# Gripping a loop beside a sheet

How does an antibody hold a loop that mixes greasy side chains with exposed backbone, beside strands dotted with polar and charged groups? It has to cover the grease while replacing the hydrogen bonds that water would otherwise supply. That is the problem posed by this site on a secretion system C-terminal sorting domain-containing protein from Cytophagales.

Target: MNTYQDSVKHLLNIEVGIKTLENVKVTLYNMFGQAVLSTITNISNGKVTLKVATLSHGTYQAHIQTADRLVVKRVVKQ

Starting antibody Fv: VH: EVQLVESGGGLVQPKGSLKLSCAASGFTFSDYLMNWVRQAPGKGLEWVARILSKSYGYVTYYADSVKDRFTISRDDSQSMLYLQMNNLKTEDTAMYYCVRIPIFYWGQGTSVTVSS VL: DIQMTQSPASLSASVGETVTITCRASGNGKNYVAWFQQKQGKSPQLLVYNANILNDGVPSRFSGSGSGTQYSLKINSLQPEDFGSYYCQHQGDYTLTFGGGTKLEIK

This is the structural model for those sequences.
Amino acid sequence: MNTYQDSVKHLLNIEVGIKTLENVKVTLYNMFGQAVLSTITNISNGKVTLKVATLSHGTYQAHIQTADRLVVKRVVKQ
Amino acid sequence: EVQLVESGGGLVQPKGSLKLSCAASGFTFSDYLMNWVRQAPGKGLEWVARILSKSYGYVTYYADSVKDRFTISRDDSQSMLYLQMNNLKTEDTAMYYCVRIPIFYWGQGTSVTVSS
Amino acid sequence: DIQMTQSPASLSASVGETVTITCRASGNGKNYVAWFQQKQGKSPQLLVYNANILNDGVPSRFSGSGSGTQYSLKINSLQPEDFGSYYCQHQGDYTLTFGGGTKLEIK
């Protein structure tokens, strides 16, 4: 299970499979490759949590960038 | 380790045809939208065409200057992007670049010269 | 389509100076703007995306700013390797558009 949502708080959780204490850069891209959300956050319990209240429902490509590694995940806002 | 390698350029006469290829490696090709961008000698960059990823149905878009003459296509099983160019004109003379989006990565380009 | 009007077309500056290149969008760009550097004989390289996010590996002397119809690329403390051409680019839903370019010469 790579993602799940809390619709009451408009939260999207992405399981990233990385263990690090450093902050990571997270960017969501829509179907046209436009960066619709970009933030710096940390990984907690193997996942990142994003506030997505302003995003339309649909499919996005998430890029989770650490110092030496990029993780790419397809995510869906229900 | 991301690589985009264009090929198929050359010299062609006006009204001729040419098919460009771009071989991709180092990333999951089917996840990315792909573009052709060209640059005439000594000039700026001009977008030519784009094709959306598999998840979005491979929808295509073209610059007005090439519409109805050029066709962009992709083969995700071979990680290949193509540009079929028909009815070529001298103003199509340019270096043609294969471009990955999001997070732009550009190939080295392939040169097309349209001359009598 | 949103057209990008880039200025200046050419620029000469000395090492150590700070320069600014601007692009005006014909409508609200929604910050879907990128900046590229192209050195002579080479392919373009991404500097900045989403108007103000620096691409990994790009020196911090580069920065992007702007919103709406006005966007800028700033280069602090110019270095000899910054010589080349610079382009802004807008990412539309259907099309991509580029500014006309700025040729930066170091004196």

All structures and binding effects here are computed, not measured. H: and L: mark the antibody's heavy and light chains, each numbered sequentially, and target residues have no prefix. Each round mutates the reference, the best design so far, and only improvements carry forward.

## Around the target's loop

Round 1 combines H:D31->N, H:Y56->V and H:P102->Y. The aspartate's backbone hydrogen-bonds to Q61, the tyrosine touches M31 and T59, and the proline rests on Y29. Together, these mutations are predicted to weaken binding greatly. No reliable pose emerges to show why.

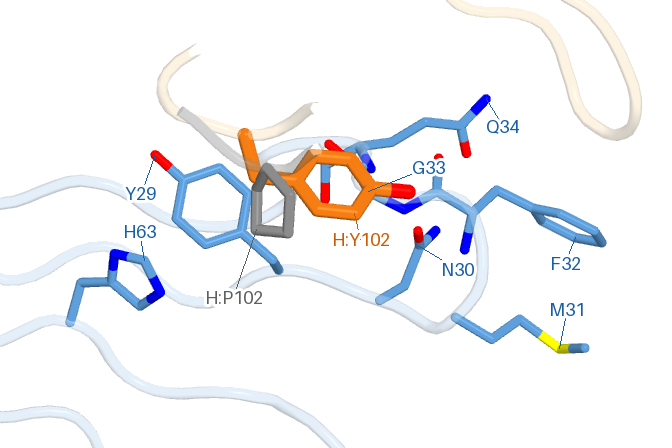
H:P102->Y overlaid on the reference pose near target Y29 and G33, with the old side chain gray, the new orange and the target blue. Here and below, any dashes link polar atoms that lie close in one sampled model; only those that persist from model to model count as bonds in the text.

Round 2 tries H:L33->P and L:D93->K. Both original residues touch F32, and the aspartate also hydrogen-bonds to Q34. By the model's reckoning, this variant binds more weakly than the reference. Its pose is uncertain, though proline might distort CDR-H1.

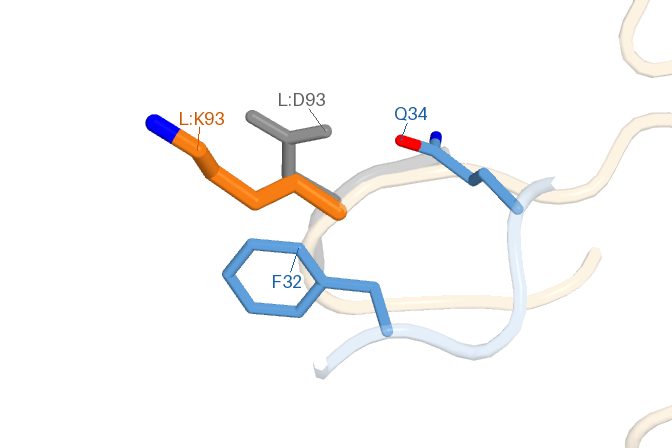
L:D93->K beside target F32 and Q34.

Round 3 makes H:P102->I, H:I103->F and L:D93->Y, changing residues that meet Y29, H63 and F32 respectively. With these, the complex is expected to be less stable. Crowding is plausible, but no trustworthy pose confirms it.

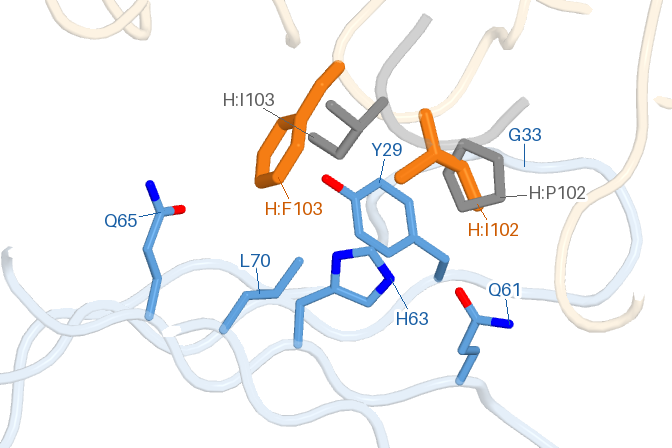
H:P102->I and H:I103->F near target Y29 and H63.

Round 4 brings H:R50->N, H:L52->Y and H:Y56->W to CDR-H2, where arginine bonds to the F32 backbone, leucine leans on F32 and tyrosine covers M31 and T59. Versus the reference, this is probably a far weaker binder. The contacts are unresolved, but the larger rings may not fit.

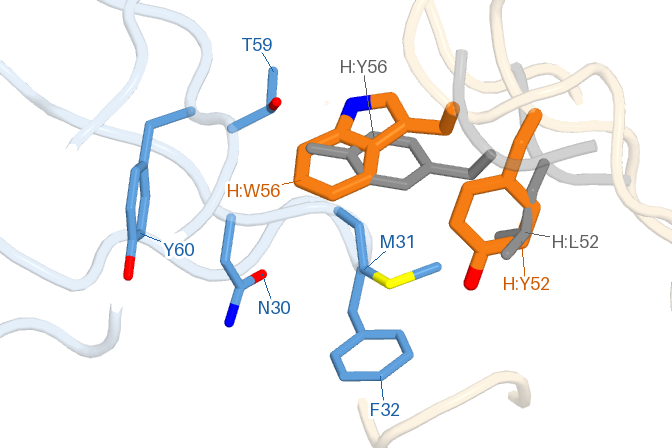
H:Y56->W and H:L52->Y near target M31, F32 and T59.

## The light-chain flank

Round 5 pairs L:Y49->W with L:G92->Y. The tyrosine grazes K25, T27 and Y29, while the glycine brushes F32 and Q34. Built from the reference, the variant comes out weaker in the prediction, without a dependable pose to explain it.

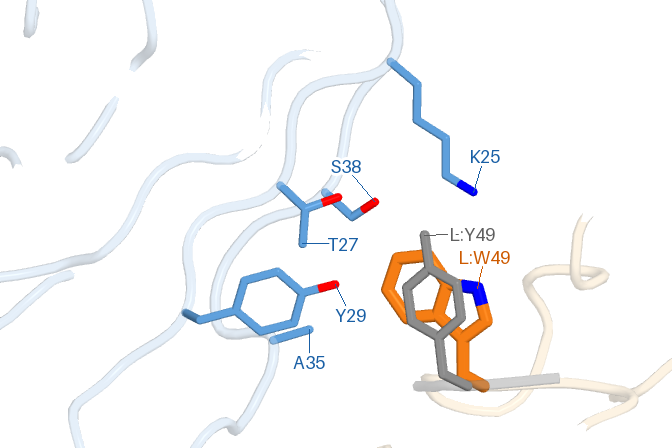
L:Y49->W near target K25, T27 and Y29.

Round 6 applies H:L33->Y and L:Y32->D to residues lying against F32 and Q34 respectively. The pair sharply weakens modelled binding. The geometry is uncertain, but packing could suffer at both spots.

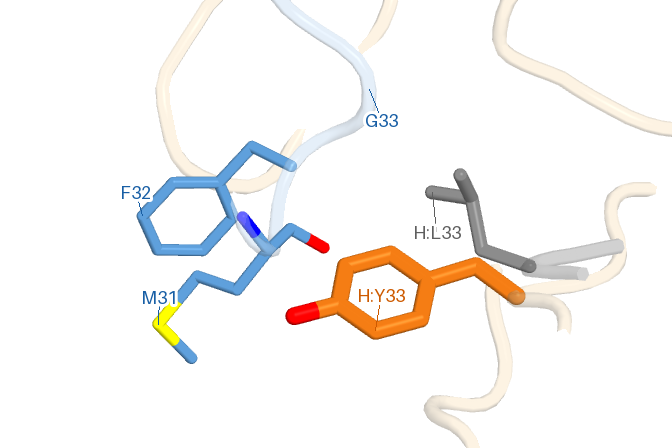
H:L33->Y overlaid on the reference pose beside target M31, F32 and G33.

Round 7 introduces L:N50->D, at a contact with A35, and L:G92->R, at the fringe of F32 and Q34. The model rates this a much weaker binder. It settles on no clear pose, so a cost for burying the new charges is only a guess.

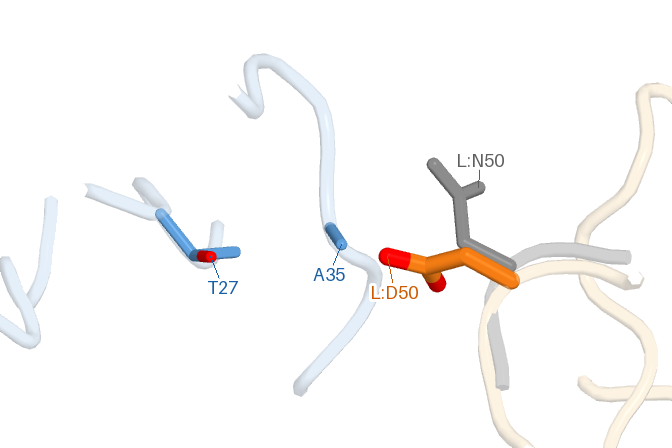
L:N50->D near target T27 and A35.

Round 8 combines L:Y32->T, L:I53->H and L:D93->Y. The tyrosine contacts Q34, the isoleucine skims K25 and S38, and the aspartate meets F32 and Q34. The resulting complex is expected to be far less stable. Its contacts are unclear, though losing the ring against Q34 may contribute.

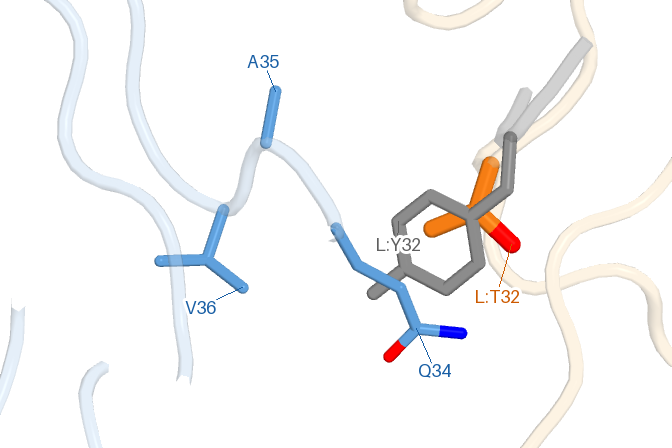
L:Y32->T beside target Q34, A35 and V36.

## The loop backbone and neighboring strands

Round 9 makes H:D31->F, L:Q91->N and L:D93->K. H:D31 bonds to Q61, L:Q91 bonds to Q34 and the G33 backbone, and L:D93 engages F32 and Q34. Versus the reference, this is probably the stronger binder, and it becomes the new reference.

H:F31 keeps the backbone bond to Q61 and adds packing against R74. The shorter L:N91 retains both partners and also bonds to the F32 backbone, which H:R50 releases. L:K93 touches F32 but drops the Q34 bond, and H:P102 gains contact with G33. An aromatic ring suits arginine's flat end, and an amide suits exposed backbone, so either might explain the gain.

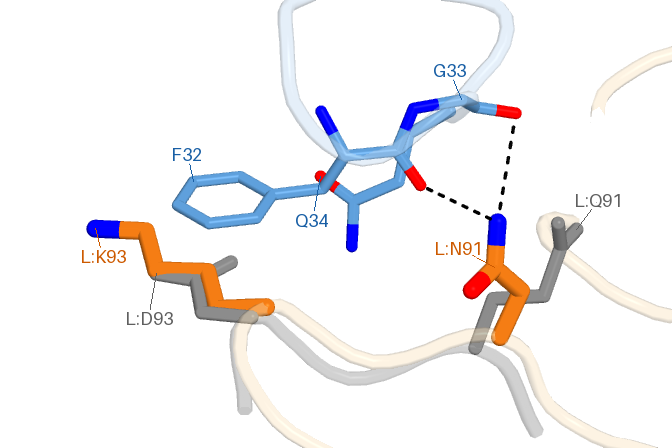
L:Q91->N and L:D93->K beside target F32, G33 and Q34.

Round 10 tries H:F31->G, removing the ring against R74, and L:K93->M, beside F32. This variant is computed to bind about as well as the reference, which stays. Glycine preserves the backbone bond to Q61 and methionine still meets F32, suggesting that neither the ring nor the charge is essential.

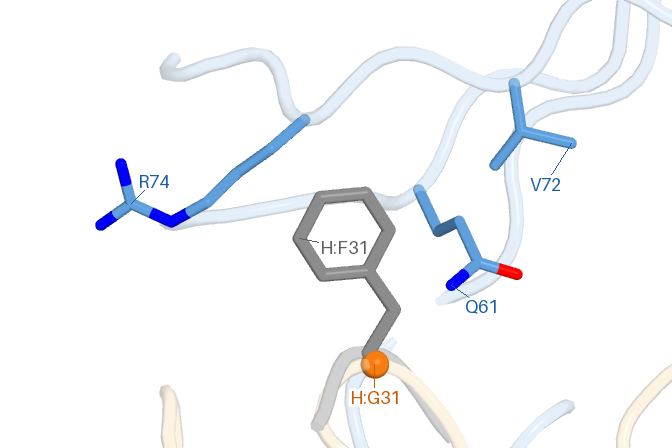
H:F31->G near target Q61, V72 and R74.

Round 11 pairs H:Y56->N with H:Y58->S. The first tyrosine covers M31 and T59 and bonds to the T59 backbone; the second has no lasting target contact. The pair strengthens predicted binding and carries forward.

H:N56 keeps only M31, and H:S58 still has no steady partner. H:S55 now reaches R74, while H:Y61 leaves F32. Smaller side chains may let CDR-H2 settle differently, though the contacts alone don't explain the gain.

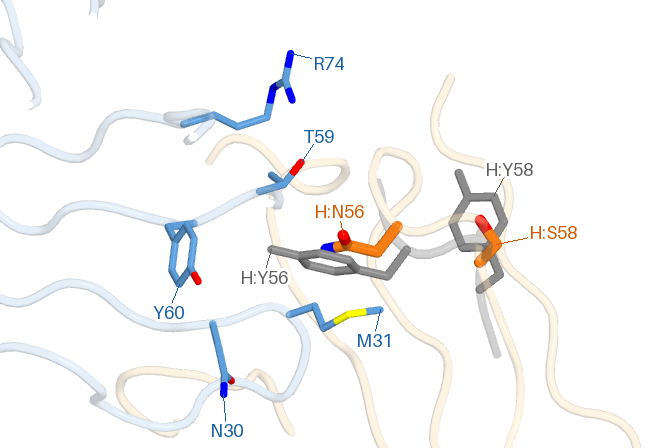
H:Y56->N and H:Y58->S with target M31, T59 and R74.

Round 12 makes H:P102->T, L:I53->Q and L:K93->V. The proline lies against Y29, G33 and Q61, the isoleucine grazes K25, and the lysine meets F32. By the model's reckoning, binding is about equal, so the reference stands.

Threonine keeps Y29 and G33 and hydrogen-bonds to Q61, valine keeps F32, and L:Q53 and L:Y49 bond to K25. However, H:F31 loses R74 and H:I101 loses G33, so gains and losses may cancel.

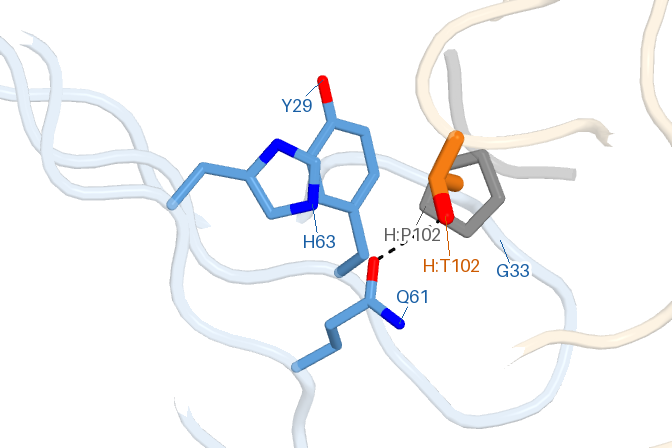
H:P102->T among target Y29, G33 and Q61.

## The heavy-chain wall beside F32

Round 13 combines H:L33->V at F32, H:P102->R at Y29, G33 and Q61, and L:Y94->W at a position with no steady contact. With these, the complex is expected to be much less stable. No reliable pose results, but arginine may be hard to house in proline's place.

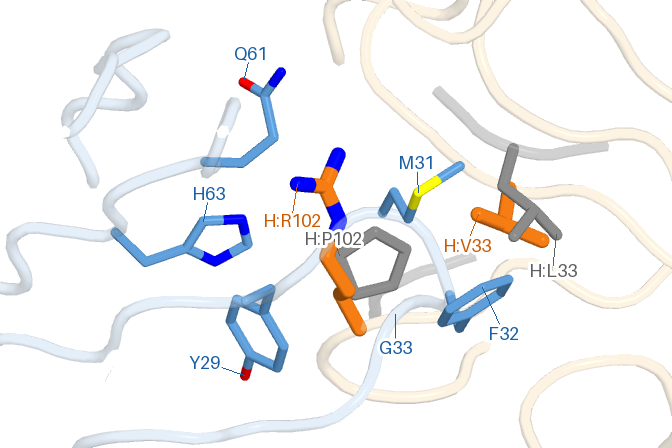
H:P102->R and H:L33->V near target Y29, F32 and Q61.

Round 14 tries H:L33->N, L:I53->L and L:K93->S. H:L33 and L:K93 both touch F32, while L:I53 brushes K25. Versus the reference, this is probably a far weaker binder.

H:N33 bonds to the M31 backbone instead of packing against F32, and heavy-chain contacts with R74, G33 and Q61 drop away. L:S93 keeps F32, L:L53 stays peripheral and L:N50 picks up A35. A hydrogen bond seems a poor trade for hydrophobic cover here.

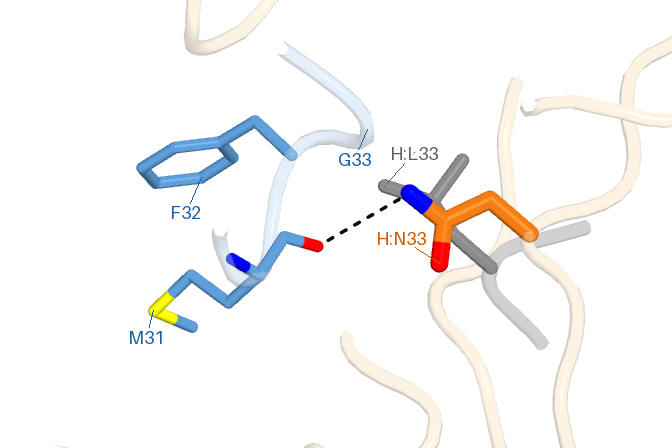
H:L33->N beside target M31, F32 and G33.

Round 15 joins H:L33->N with H:Y32->L and L:I53->F, altering contacts with F32, Q61 and, marginally, K25. This variant is computed to bind far more weakly.

Asparagine again swaps F32 for the M31 backbone, H:L32 only skims Q61 and H63, and packing on R74, G33 and Q61 thins. New contacts, including L:F53 against S38, apparently cannot compensate. The shared asparagine is a suspect, though never tested alone.

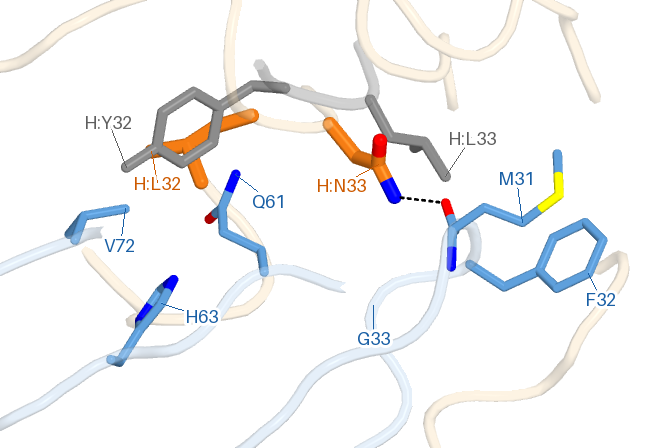
H:L33->N and H:Y32->L near target M31, F32 and Q61.

## CDR-H3 and the rim

Round 16 makes H:I103->P, H:F104->P and L:T95->S. The isoleucine only grazes Y29 and H63, and the others lack steady target contacts. The trio strengthens predicted binding and enters the reference.

H:P103 brushes H63, the other two remain without partners, and H:P102 loses Q61. Contacts don't explain this gain. Proline restricts backbone motion, so the pair may hold CDR-H3 in a useful shape.

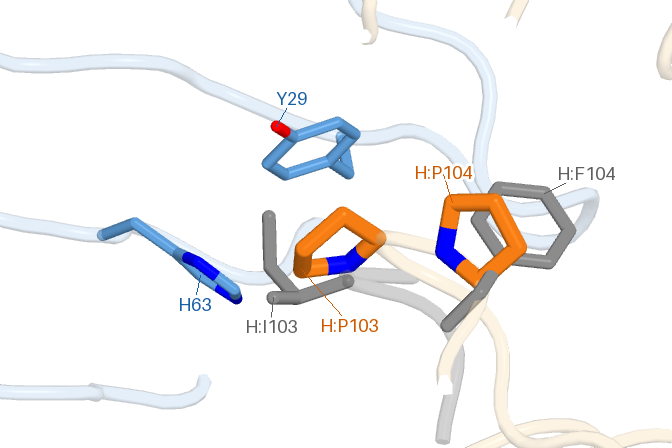
H:I103->P and H:F104->P with target Y29 and H63.

Round 17 combines H:Y32->F, L:N50->R and L:G92->R. The tyrosine rests on Q61, the asparagine now hydrogen-bonds to Y29, and the glycine skims F32 and Q34. The model judges this a weaker binder than the reference.

H:F32 keeps Q61 and L:R92 remains marginal. L:R50 trades Y29 for A35, and its CDR-L2 neighbors gain K25 and Q65, while H:S55 loses R74. The lost interactions may be worth more than their replacements.

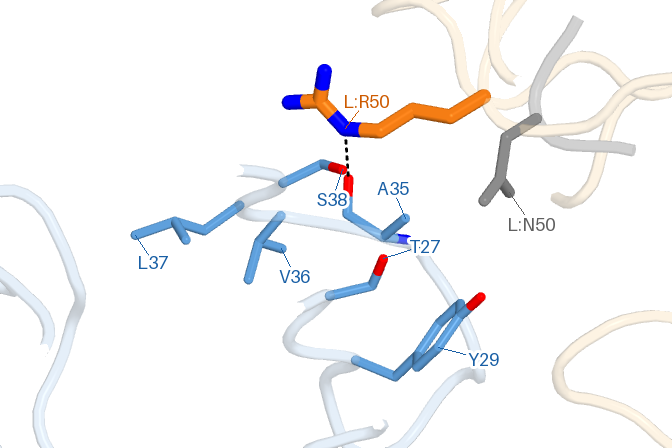
L:N50->R near target Y29, A35 and S38.

Round 18 applies H:N56->V, L:Y32->K and L:K93->W to residues touching M31, Q34 and F32 respectively. The complex is expected to be far less stable. Its pose is unresolved, but all three could disturb the fit around the loop.

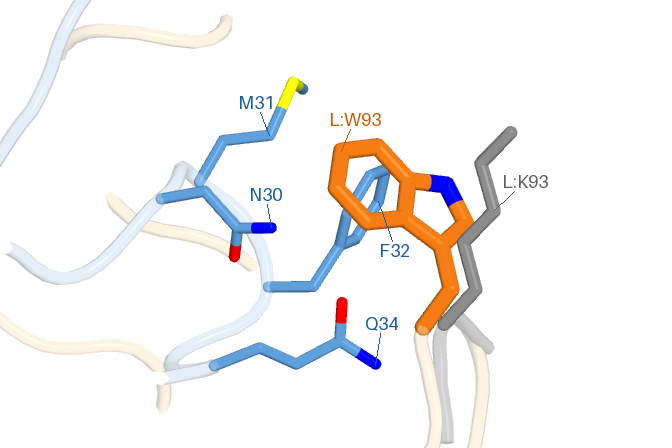
L:K93->W overlaid on the reference pose near target F32 and Q34.

## The whole interface

The best design comes from round 16 and is predicted to bind far better than the start. It carries H:D31->F, H:Y56->N, H:Y58->S, H:I103->P, H:F104->P, L:Q91->N, L:D93->K and L:T95->S.

Final antibody Fv: VH: EVQLVESGGGLVQPKGSLKLSCAASGFTFSFYLMNWVRQAPGKGLEWVARILSKSNGSVTYYADSVKDRFTISRDDSQSMLYLQMNNLKTEDTAMYYCVRIPPPYWGQGTSVTVSS VL: DIQMTQSPASLSASVGETVTITCRASGNGKNYVAWFQQKQGKSPQLLVYNANILNDGVPSRFSGSGSGTQYSLKINSLQPEDFGSYYCQHNGKYSLTFGGGTKLEIK

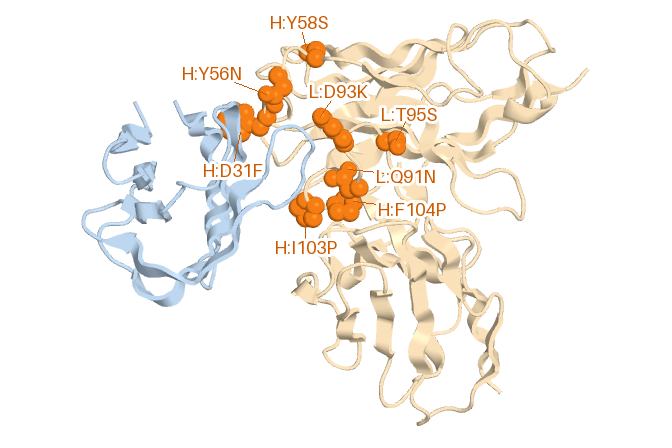
The final complex, with the target pale blue, the binder pale orange and side chains that differ from the start as orange spheres.

Because mutations always come in groups, lessons about single positions are inferences. The predictions favor hydrophobic cover for target F32 from H:L33 and H:L52, a short amide at L:N91 to bond with the loop backbone, and the L:Y32 ring against Q34. On the strands, they favor compact H:P102 and polar L:N50 at Y29, with H:Y32 and the H:F31 backbone at Q61. The H:F31 ring, which ends up against V72, looks optional.

Around that core, they favor small polar residues in CDR-H2, where H:S55 meets R74 and H:N56 meets M31, and prolines in CDR-H3. Methionine or valine appears acceptable in place of L:K93, as does threonine for H:P102. The predictions argue against replacing H:L33 or L:Y32, putting bulky residues at H:P102 or L:G92, or giving L:N50 a charge.